Interviewer: How does a nanobody grip a largely helical surface where greasy side chains lie among small polar ones? That is the problem posed by this glycolipid transfer protein domain-containing protein from asterids.

The target sequence: MCTSIFPKRLENKYLSNPSEFNHLYSMVQAEIEAKTAKASSSCTNGLLWLTRAMDFLVELFRNLLEHQDWTMSQACSDSYGKTLKKWHGWLASSSFTVAMKLAPDRKKFLDVIGGTGDANLDIEKFCTNFSPFLEENHNFLASVGMDDLKAS

The starting nanobody: DVQLVESGGGLVQPGGSLRLSCAASGRTSSRTALGWFRQAPGKAREFVVAIFGDIVIPDAVSLEGRFTISRDNAKNTVYLQINSLRPEDTAVYYCASFRIILNLLNFSPEPEIYWGQGTLVTVSS

Folding the sequences together gives this model.
Amino acid sequence: MCTSIFPKRLENKYLSNPSEFNHLYSMVQAEIEAKTAKASSSCTNGLLWLTRAMDFLVELFRNLLEHQDWTMSQACSDSYGKTLKKWHGWLASSSFTVAMKLAPDRKKFLDVIGGTGDANLDIEKFCTNFSPFLEENHNFLASVGMDDLKAS
Amino acid sequence: DVQLVESGGGLVQPGGSLRLSCAASGRTSSRTALGWFRQAPGKAREFVVAIFGDIVIPDAVSLEGRFTISRDNAKNTVYLQINSLRPEDTAVYYCASFRIILNLLNFSPEPEIYWGQGTLVTVSS
């Protein structure tokens, strides 16, 4: 079940069904008891890295709101340095460097996110609504000793 | 499969320069980077710099602009220019080919890396 969870599906469940948080935490606790939580395919590993990826996205969005003069690359690099970089080794860091260089420019990115609406308002709502869930996830993962794992 | 052949290592004095070459042959993909690692005596192999297309991927920790990567696409060859050499740069330098992972949410990418045989750089007075 957890090995087939795609990030988009997990993100949608967070937004649509908040009560599903208890199910996710129960699966993490079961994996800890079974000593399988650190496996690369575990729900625990998936939740950890999704939470960290969302830290990056929230900080990226704050950069775009607060720094109207920054390019997309500047906003991404600043967010990466504050959120993901400390957990990445040379492969993940190298890959992220490439991804940031290939990111769409600021206007294209905001157009995709905003669609027909006001992108800045949508970004503000996302940051405000999602940050408490990220804090809760980090608190839970820390309480079970799983918030310190690193990638290559 | 990719084959990598390094050359250009040798003995140099502190403050000197070297240019290492890595000729790549075999199958490469649009997602493949070429780069350089080094392994000093008694230390783990460490990333130095890589290039993906026209994108340079530096190591931010130890490389204060003394290492410059370039490539010749016609020859499928990458070069490492090492300037202002210091004794601590003494190491076996390895060319590597590895796949760039563009999915930001890929938490545990399976590395696919090919190594050359290495070329020794010795910096001593």

Numbering runs sequentially along each chain, without an antibody scheme. Where does the nanobody sit?

Designer: All the structures and binding outcomes here are computed, not measured. Framework residues F37 and F47 rest on target W90, CDR2 covers target S94 to L102, and CDR3 reaches from target W90 across to W49.

Interviewer: What comes of F107→P, P109→S and I113→V in CDR3?

Designer: This variant is expected to be a stronger binder and becomes the current lead. P107 keeps target W49 and trades L50 for A151, S109 grazes target S152 instead of L91, and V113 stays on target W90. Binder N106 gains a hydrogen bond to target N45. Proline may brace the loop, though no change is isolated.

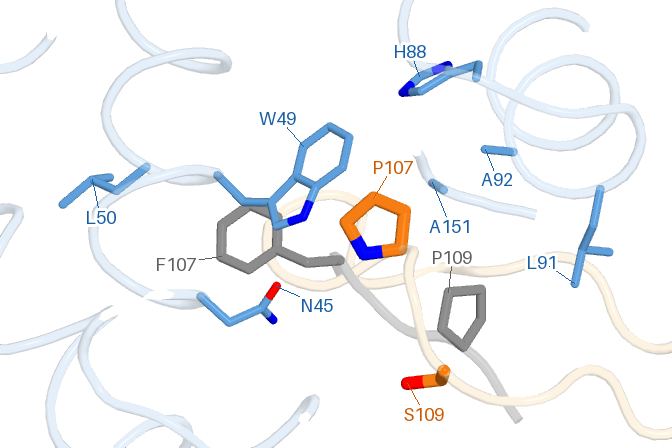
F107→P and P109→S near target W49, L91 and A151, with old side chains gray, new ones orange and target residues blue. Each close-up shows one of several predicted models, with close polar atoms joined by dashes; the text follows the consensus of the predictions, so the two can differ.

Interviewer: And I100→Q with I101→H?

Designer: We expect a far weaker binder, with no reliable pose. The isoleucines lie against target L91, A92, S95 and V98, a patch that may suit polar replacements poorly.

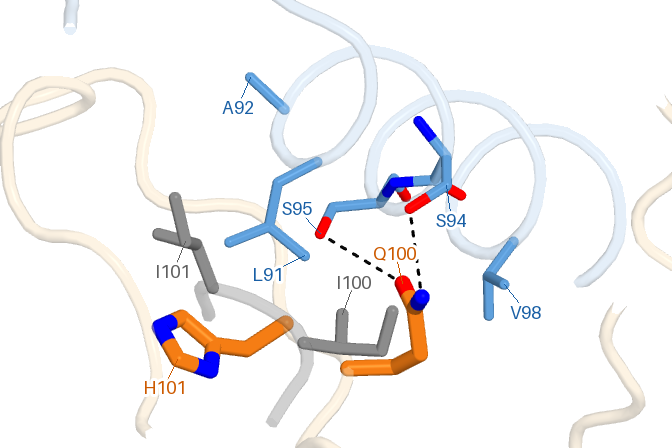
I100→Q and I101→H beside target L91, S95 and V98.

Interviewer: How about F52→Y, L104→E and N106→H?

Designer: Predicted binding is about the same, so the current lead stays. Y52 still meets target V98. E104 lets go of target S95 and F96, while H106 exchanges hydrogen bonds to target S40 and N45 for contact with W49. Binder L102 picks up target V98 and A99, perhaps compensating.

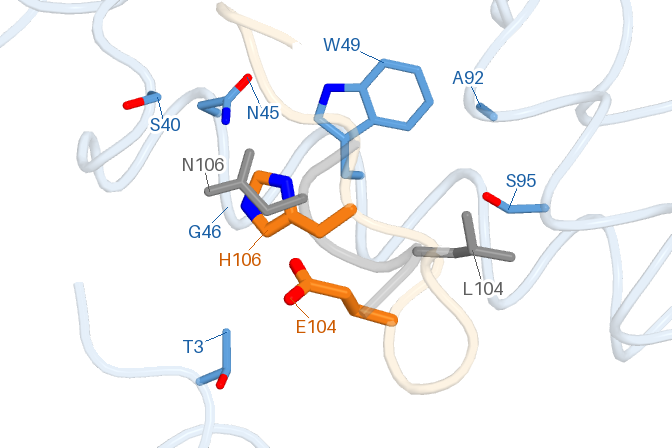
N106→H and L104→E near target N45, W49 and S95.

Interviewer: What about I55→S and L104→A?

Designer: A much weaker binder is expected, and its placement is uncertain. Both changes remove nonpolar bulk, I55 from target K101 and L102, and L104 from target S95 and F96. Since the previous variant tolerates losing L104, I suspect position 55.

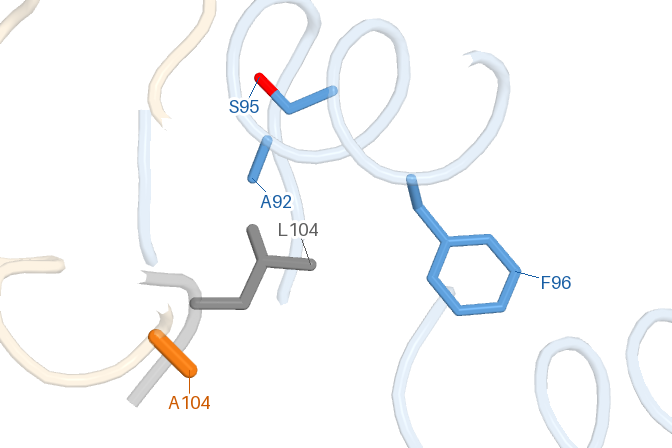
L104→A near target S95 and F96, with the variant laid onto the earlier design's pose.

Interviewer: Take I57→L, F98→I and V113→T.

Designer: That is expected to be a far weaker binder. L57 retains target S94, T97 and V98, but I98 loses target L91 and T113 slips off target W90. Thinner cover over those two hydrophobic residues is a plausible cause.

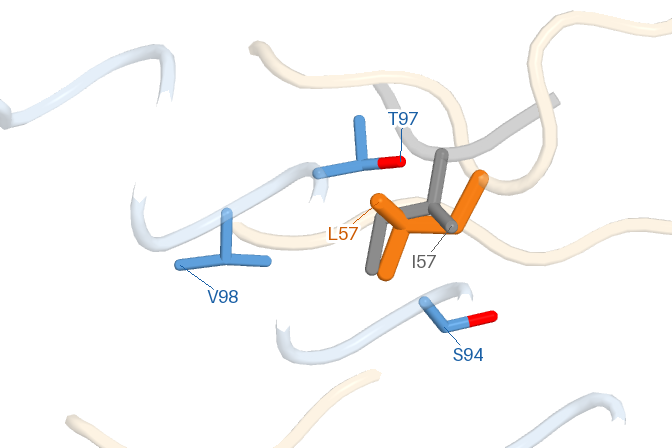
I57→L against target S94, T97 and V98.

Interviewer: What do F98→Y and L102→G do?

Designer: They give an expected stronger binder, now the current lead. Y98 keeps a ring on target W90 and L91 and adds a hydrogen bond to target S94. Binder position 102 has no lasting contact before or after, so tyrosine's hydroxyl is the likelier explanation.

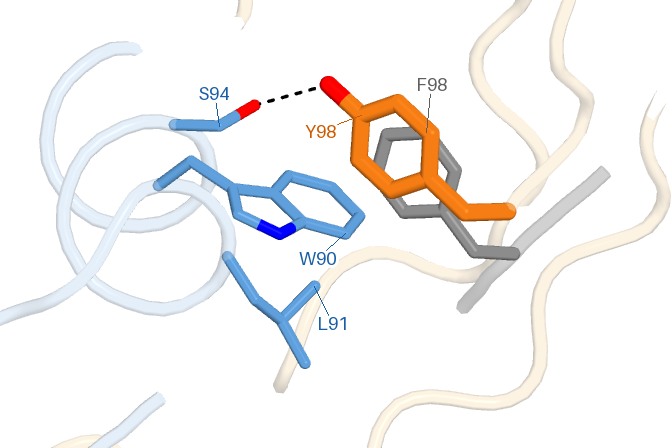
F98→Y beside target W90, L91 and S94.

Interviewer: And L105→R, N106→Y and V113→P?

Designer: The prediction is a weaker binder. R105 only brushes target W49, and P113 stays on target W90. Y106 gives up the bond to target N45 to lie on W49. Binder P111 also leaves target L91 and S152, suggesting a disturbed loop.

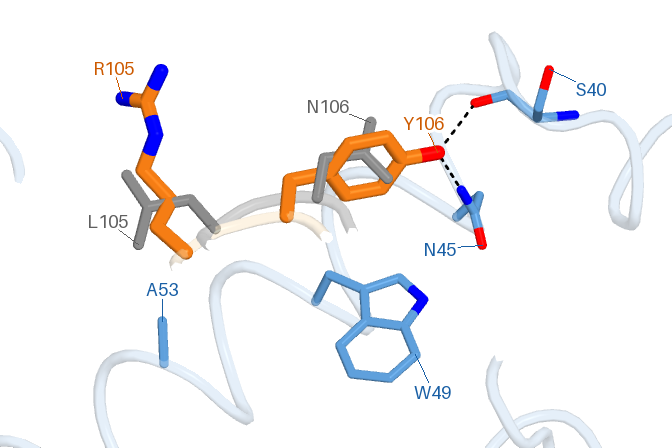
N106→Y and L105→R near target N45, W49 and A53.

Interviewer: Suppose we have Y98→T and L105→F.

Designer: Then we expect a much weaker binder, without a dependable pose. L105 only skims target W49, L50 and A53, whereas Y98 is well seated. Threonine is probably too short to replace that ring and reach target S94.

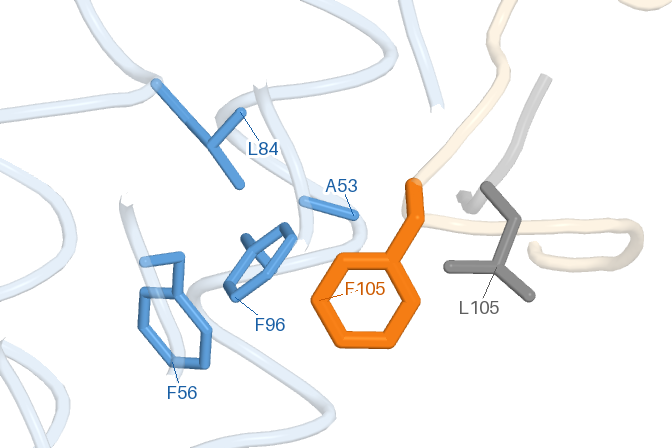
L105→F near target A53, F56, L84 and F96.

Interviewer: How do I101→E and V113→G fare?

Designer: A far weaker binder is predicted, in a shifted pose. E101 keeps the backbone hydrogen bond to target S95 but loses isoleucine's packing on L91, A92 and S95. G113 abandons target W90. Either loss could matter.

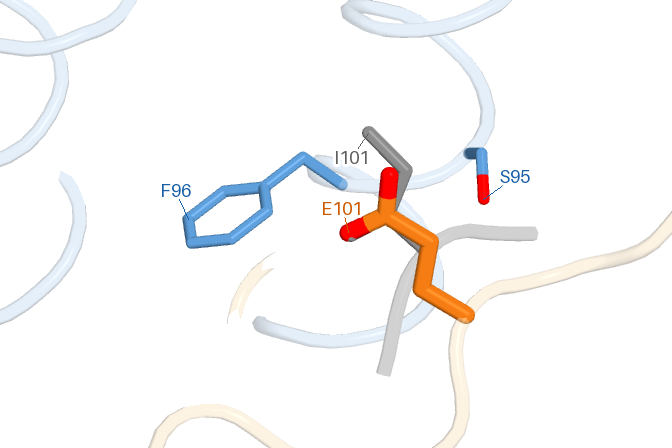
I101→E near target S95 and F96, with the old binder laid onto the new pose.

Interviewer: What about Y98→N, S108→Y and P111→S?

Designer: This variant is expected to be a much weaker binder and finds no convincing pose. It replaces Y98's ring, S108's hydrogen bond to target N45, and the proline resting on target L91 and S152, so the cause can't be singled out.

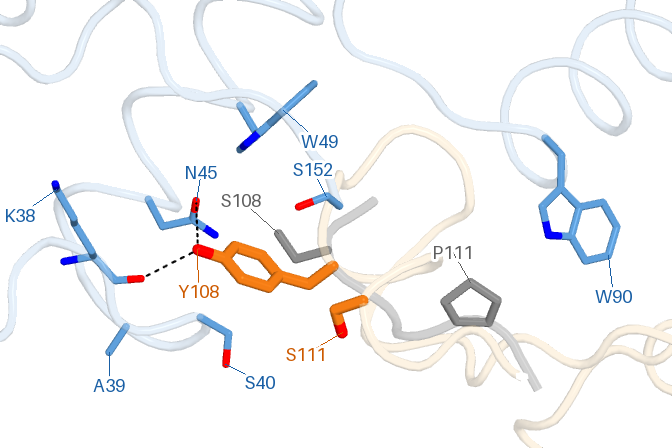
S108→Y and P111→S near target S40, N45 and S152.

Interviewer: And I55→T, V56→P and Y98→W?

Designer: Expect a far weaker binder. The pose moves, and T55 and P56 merely graze target K101, where I55 had covered both K101 and L102. W98 loses target W90 and the bond to S94, and binder F47 also leaves W90. Both the CDR2 and framework grips appear to loosen.

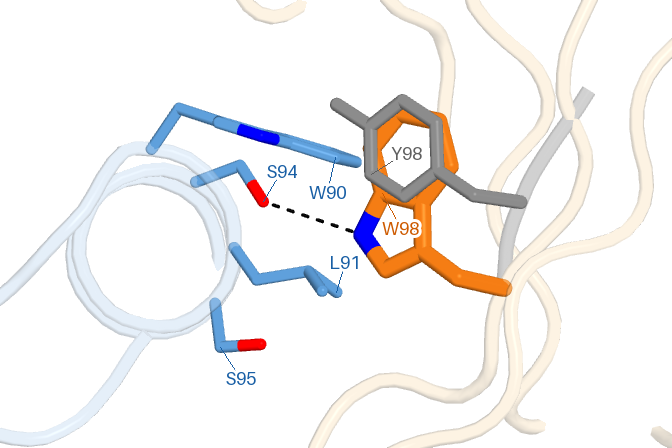
Y98→W beside target W90, L91, S94 and S95.

Interviewer: What follows from L104→K, L105→I and N106→L?

Designer: An expected weaker binder. I105 gains packing on target A53 and L84 and a backbone bond to H88. But K104 leaves target S95 and F96, L106 swaps target N45 for W49, and binder I101 loses some packing. The losses seem to outweigh the gains.

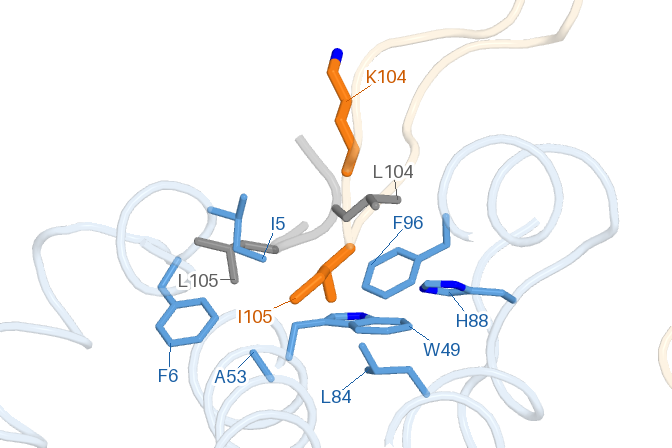
L105→I and L104→K near target A53, L84, H88 and F96.

Interviewer: Consider Y98→N, L104→F and P111→E.

Designer: The result is expected to be a far weaker binder. F104 nestles among target F56, Y80, L84, F96 and A99, but the pose shifts. N98 lacks the bond to target S94, E111 hardly reaches target L91, and binder I100 leaves target S95 and V98. One well-filled pocket apparently cannot repay that.

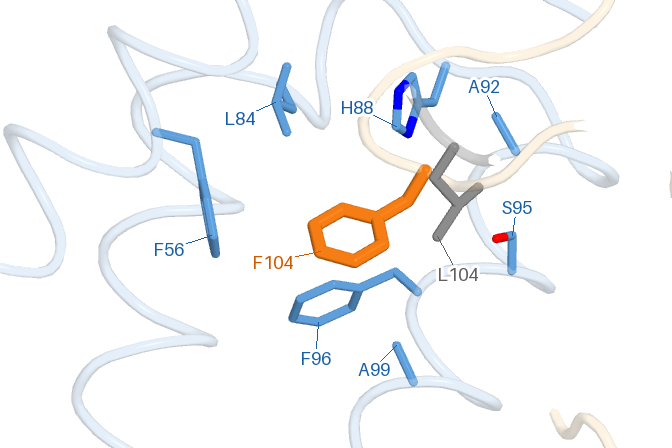
L104→F among target F56, L84, F96 and A99.

Interviewer: How about V56→I, I101→D and N106→L?

Designer: Predicted binding is essentially unchanged, and the current lead stands. I56 gains a backbone bond to target K101, and L106 leans on target N45 and W49 instead of hydrogen bonding. D101 sheds its packing but keeps the backbone bond to target S95, so an acid there is tolerable in this combination.

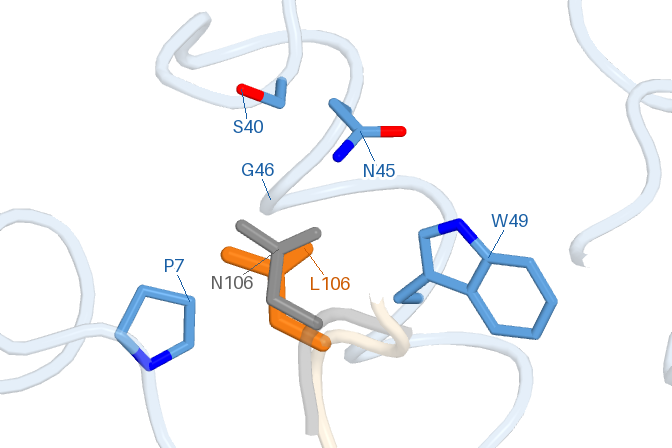
N106→L near target S40, N45 and W49.

Interviewer: And F52→Y, I100→L and L104→P?

Designer: Here a stronger binder is expected, and it becomes the current lead. Y52 and L100 preserve their contacts at target V98. P104 holds target S95 and F96, adding A99 and a backbone bond to H88. Binder L105 settles on target A53, although N106 loses its bond to target N45. Proline may favor a fitting loop shape, but it shares the credit.

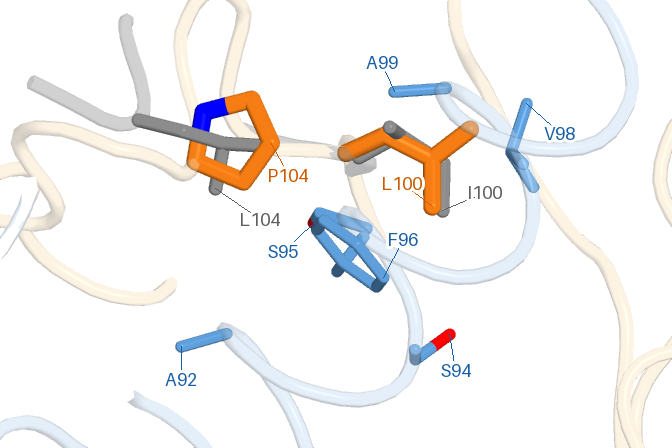
L104→P and I100→L near target S95, F96, V98 and A99.

Interviewer: What do T28→I and N106→P give?

Designer: A weaker binder, by prediction. Position 28 in CDR1 stays off the interface. P106 presses on target W49 and A151, where asparagine only brushed W49, but binder P107 loses W49, and I101 and P104 lose packing on target S95. This proline may overconstrain the loop.

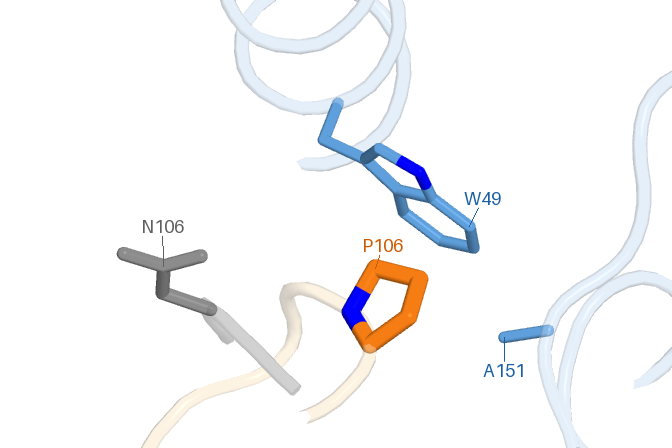
N106→P near target W49 and A151, with the old binder laid onto the new pose.

Interviewer: And Y98→W, L105→S and S108→G?

Designer: That variant is expected to be a much weaker binder. W98 retains target W90, L91 and the bond to S94, so it may not be the main cause. S105 gives up packing on target A53 and F56, and G108 loses the bond to target N45.

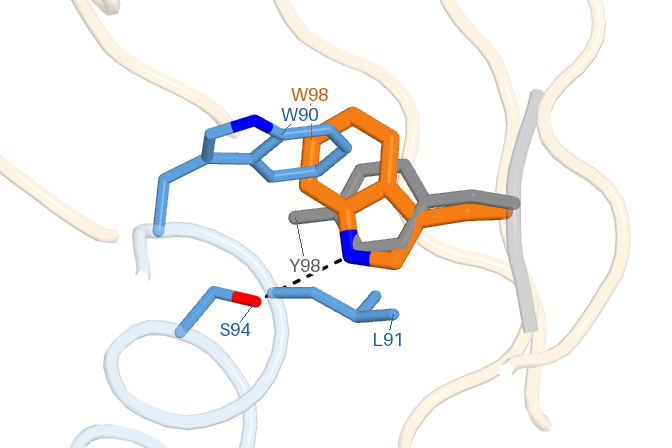
Y98→W against target W90, L91 and S94.

Interviewer: Which design comes out best overall?

Designer: The one carrying F52→Y, F98→Y, I100→L, L102→G, L104→P, F107→P, P109→S and I113→V. It is expected to be a far stronger binder than the start, with moderate confidence in its modelled interface.

Its sequence: DVQLVESGGGLVQPGGSLRLSCAASGRTSSRTALGWFRQAPGKAREFVVAIYGDIVIPDAVSLEGRFTISRDNAKNTVYLQINSLRPEDTAVYYCASYRLIGNPLNPSSEPEVYWGQGTLVTVSS

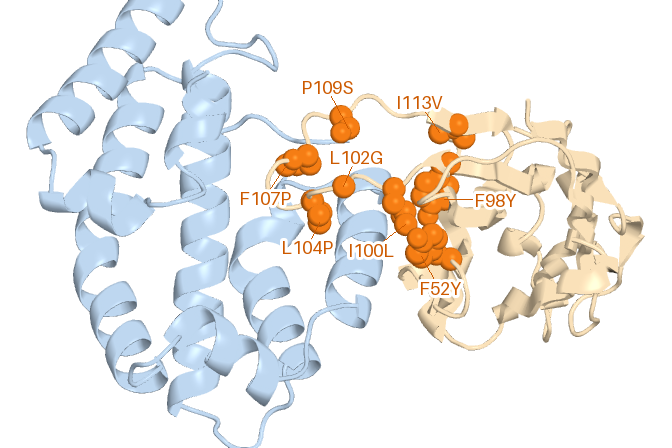
The whole final complex, with the target pale blue, the binder pale orange and side chains that differ from the start as orange spheres.

Interviewer: What does this target want from a binder?

Designer: The predictions favor nonpolar cover along target W90 to L102. Binder F37, F47 and V113 surround target W90, while Y98 supplies both a ring and a hydrogen bond to target S94. Aliphatic residues at binder 55, 57 and 100, with an aromatic at 52, enclose target V98, and the backbone at 101 bonds to target S95. Farther along CDR3, they favor prolines at 104, 107 and 111, leucine at 105, and serine at 108 facing target N45.

They disfavor combinations that put small polar residues at binder 55, replace the ring at 98, or strip nonpolar contact from 113. Because the changes come in groups, these single-position preferences remain inferences. Above all, avoid buying new contacts in one spot by unseating the rest of the loop.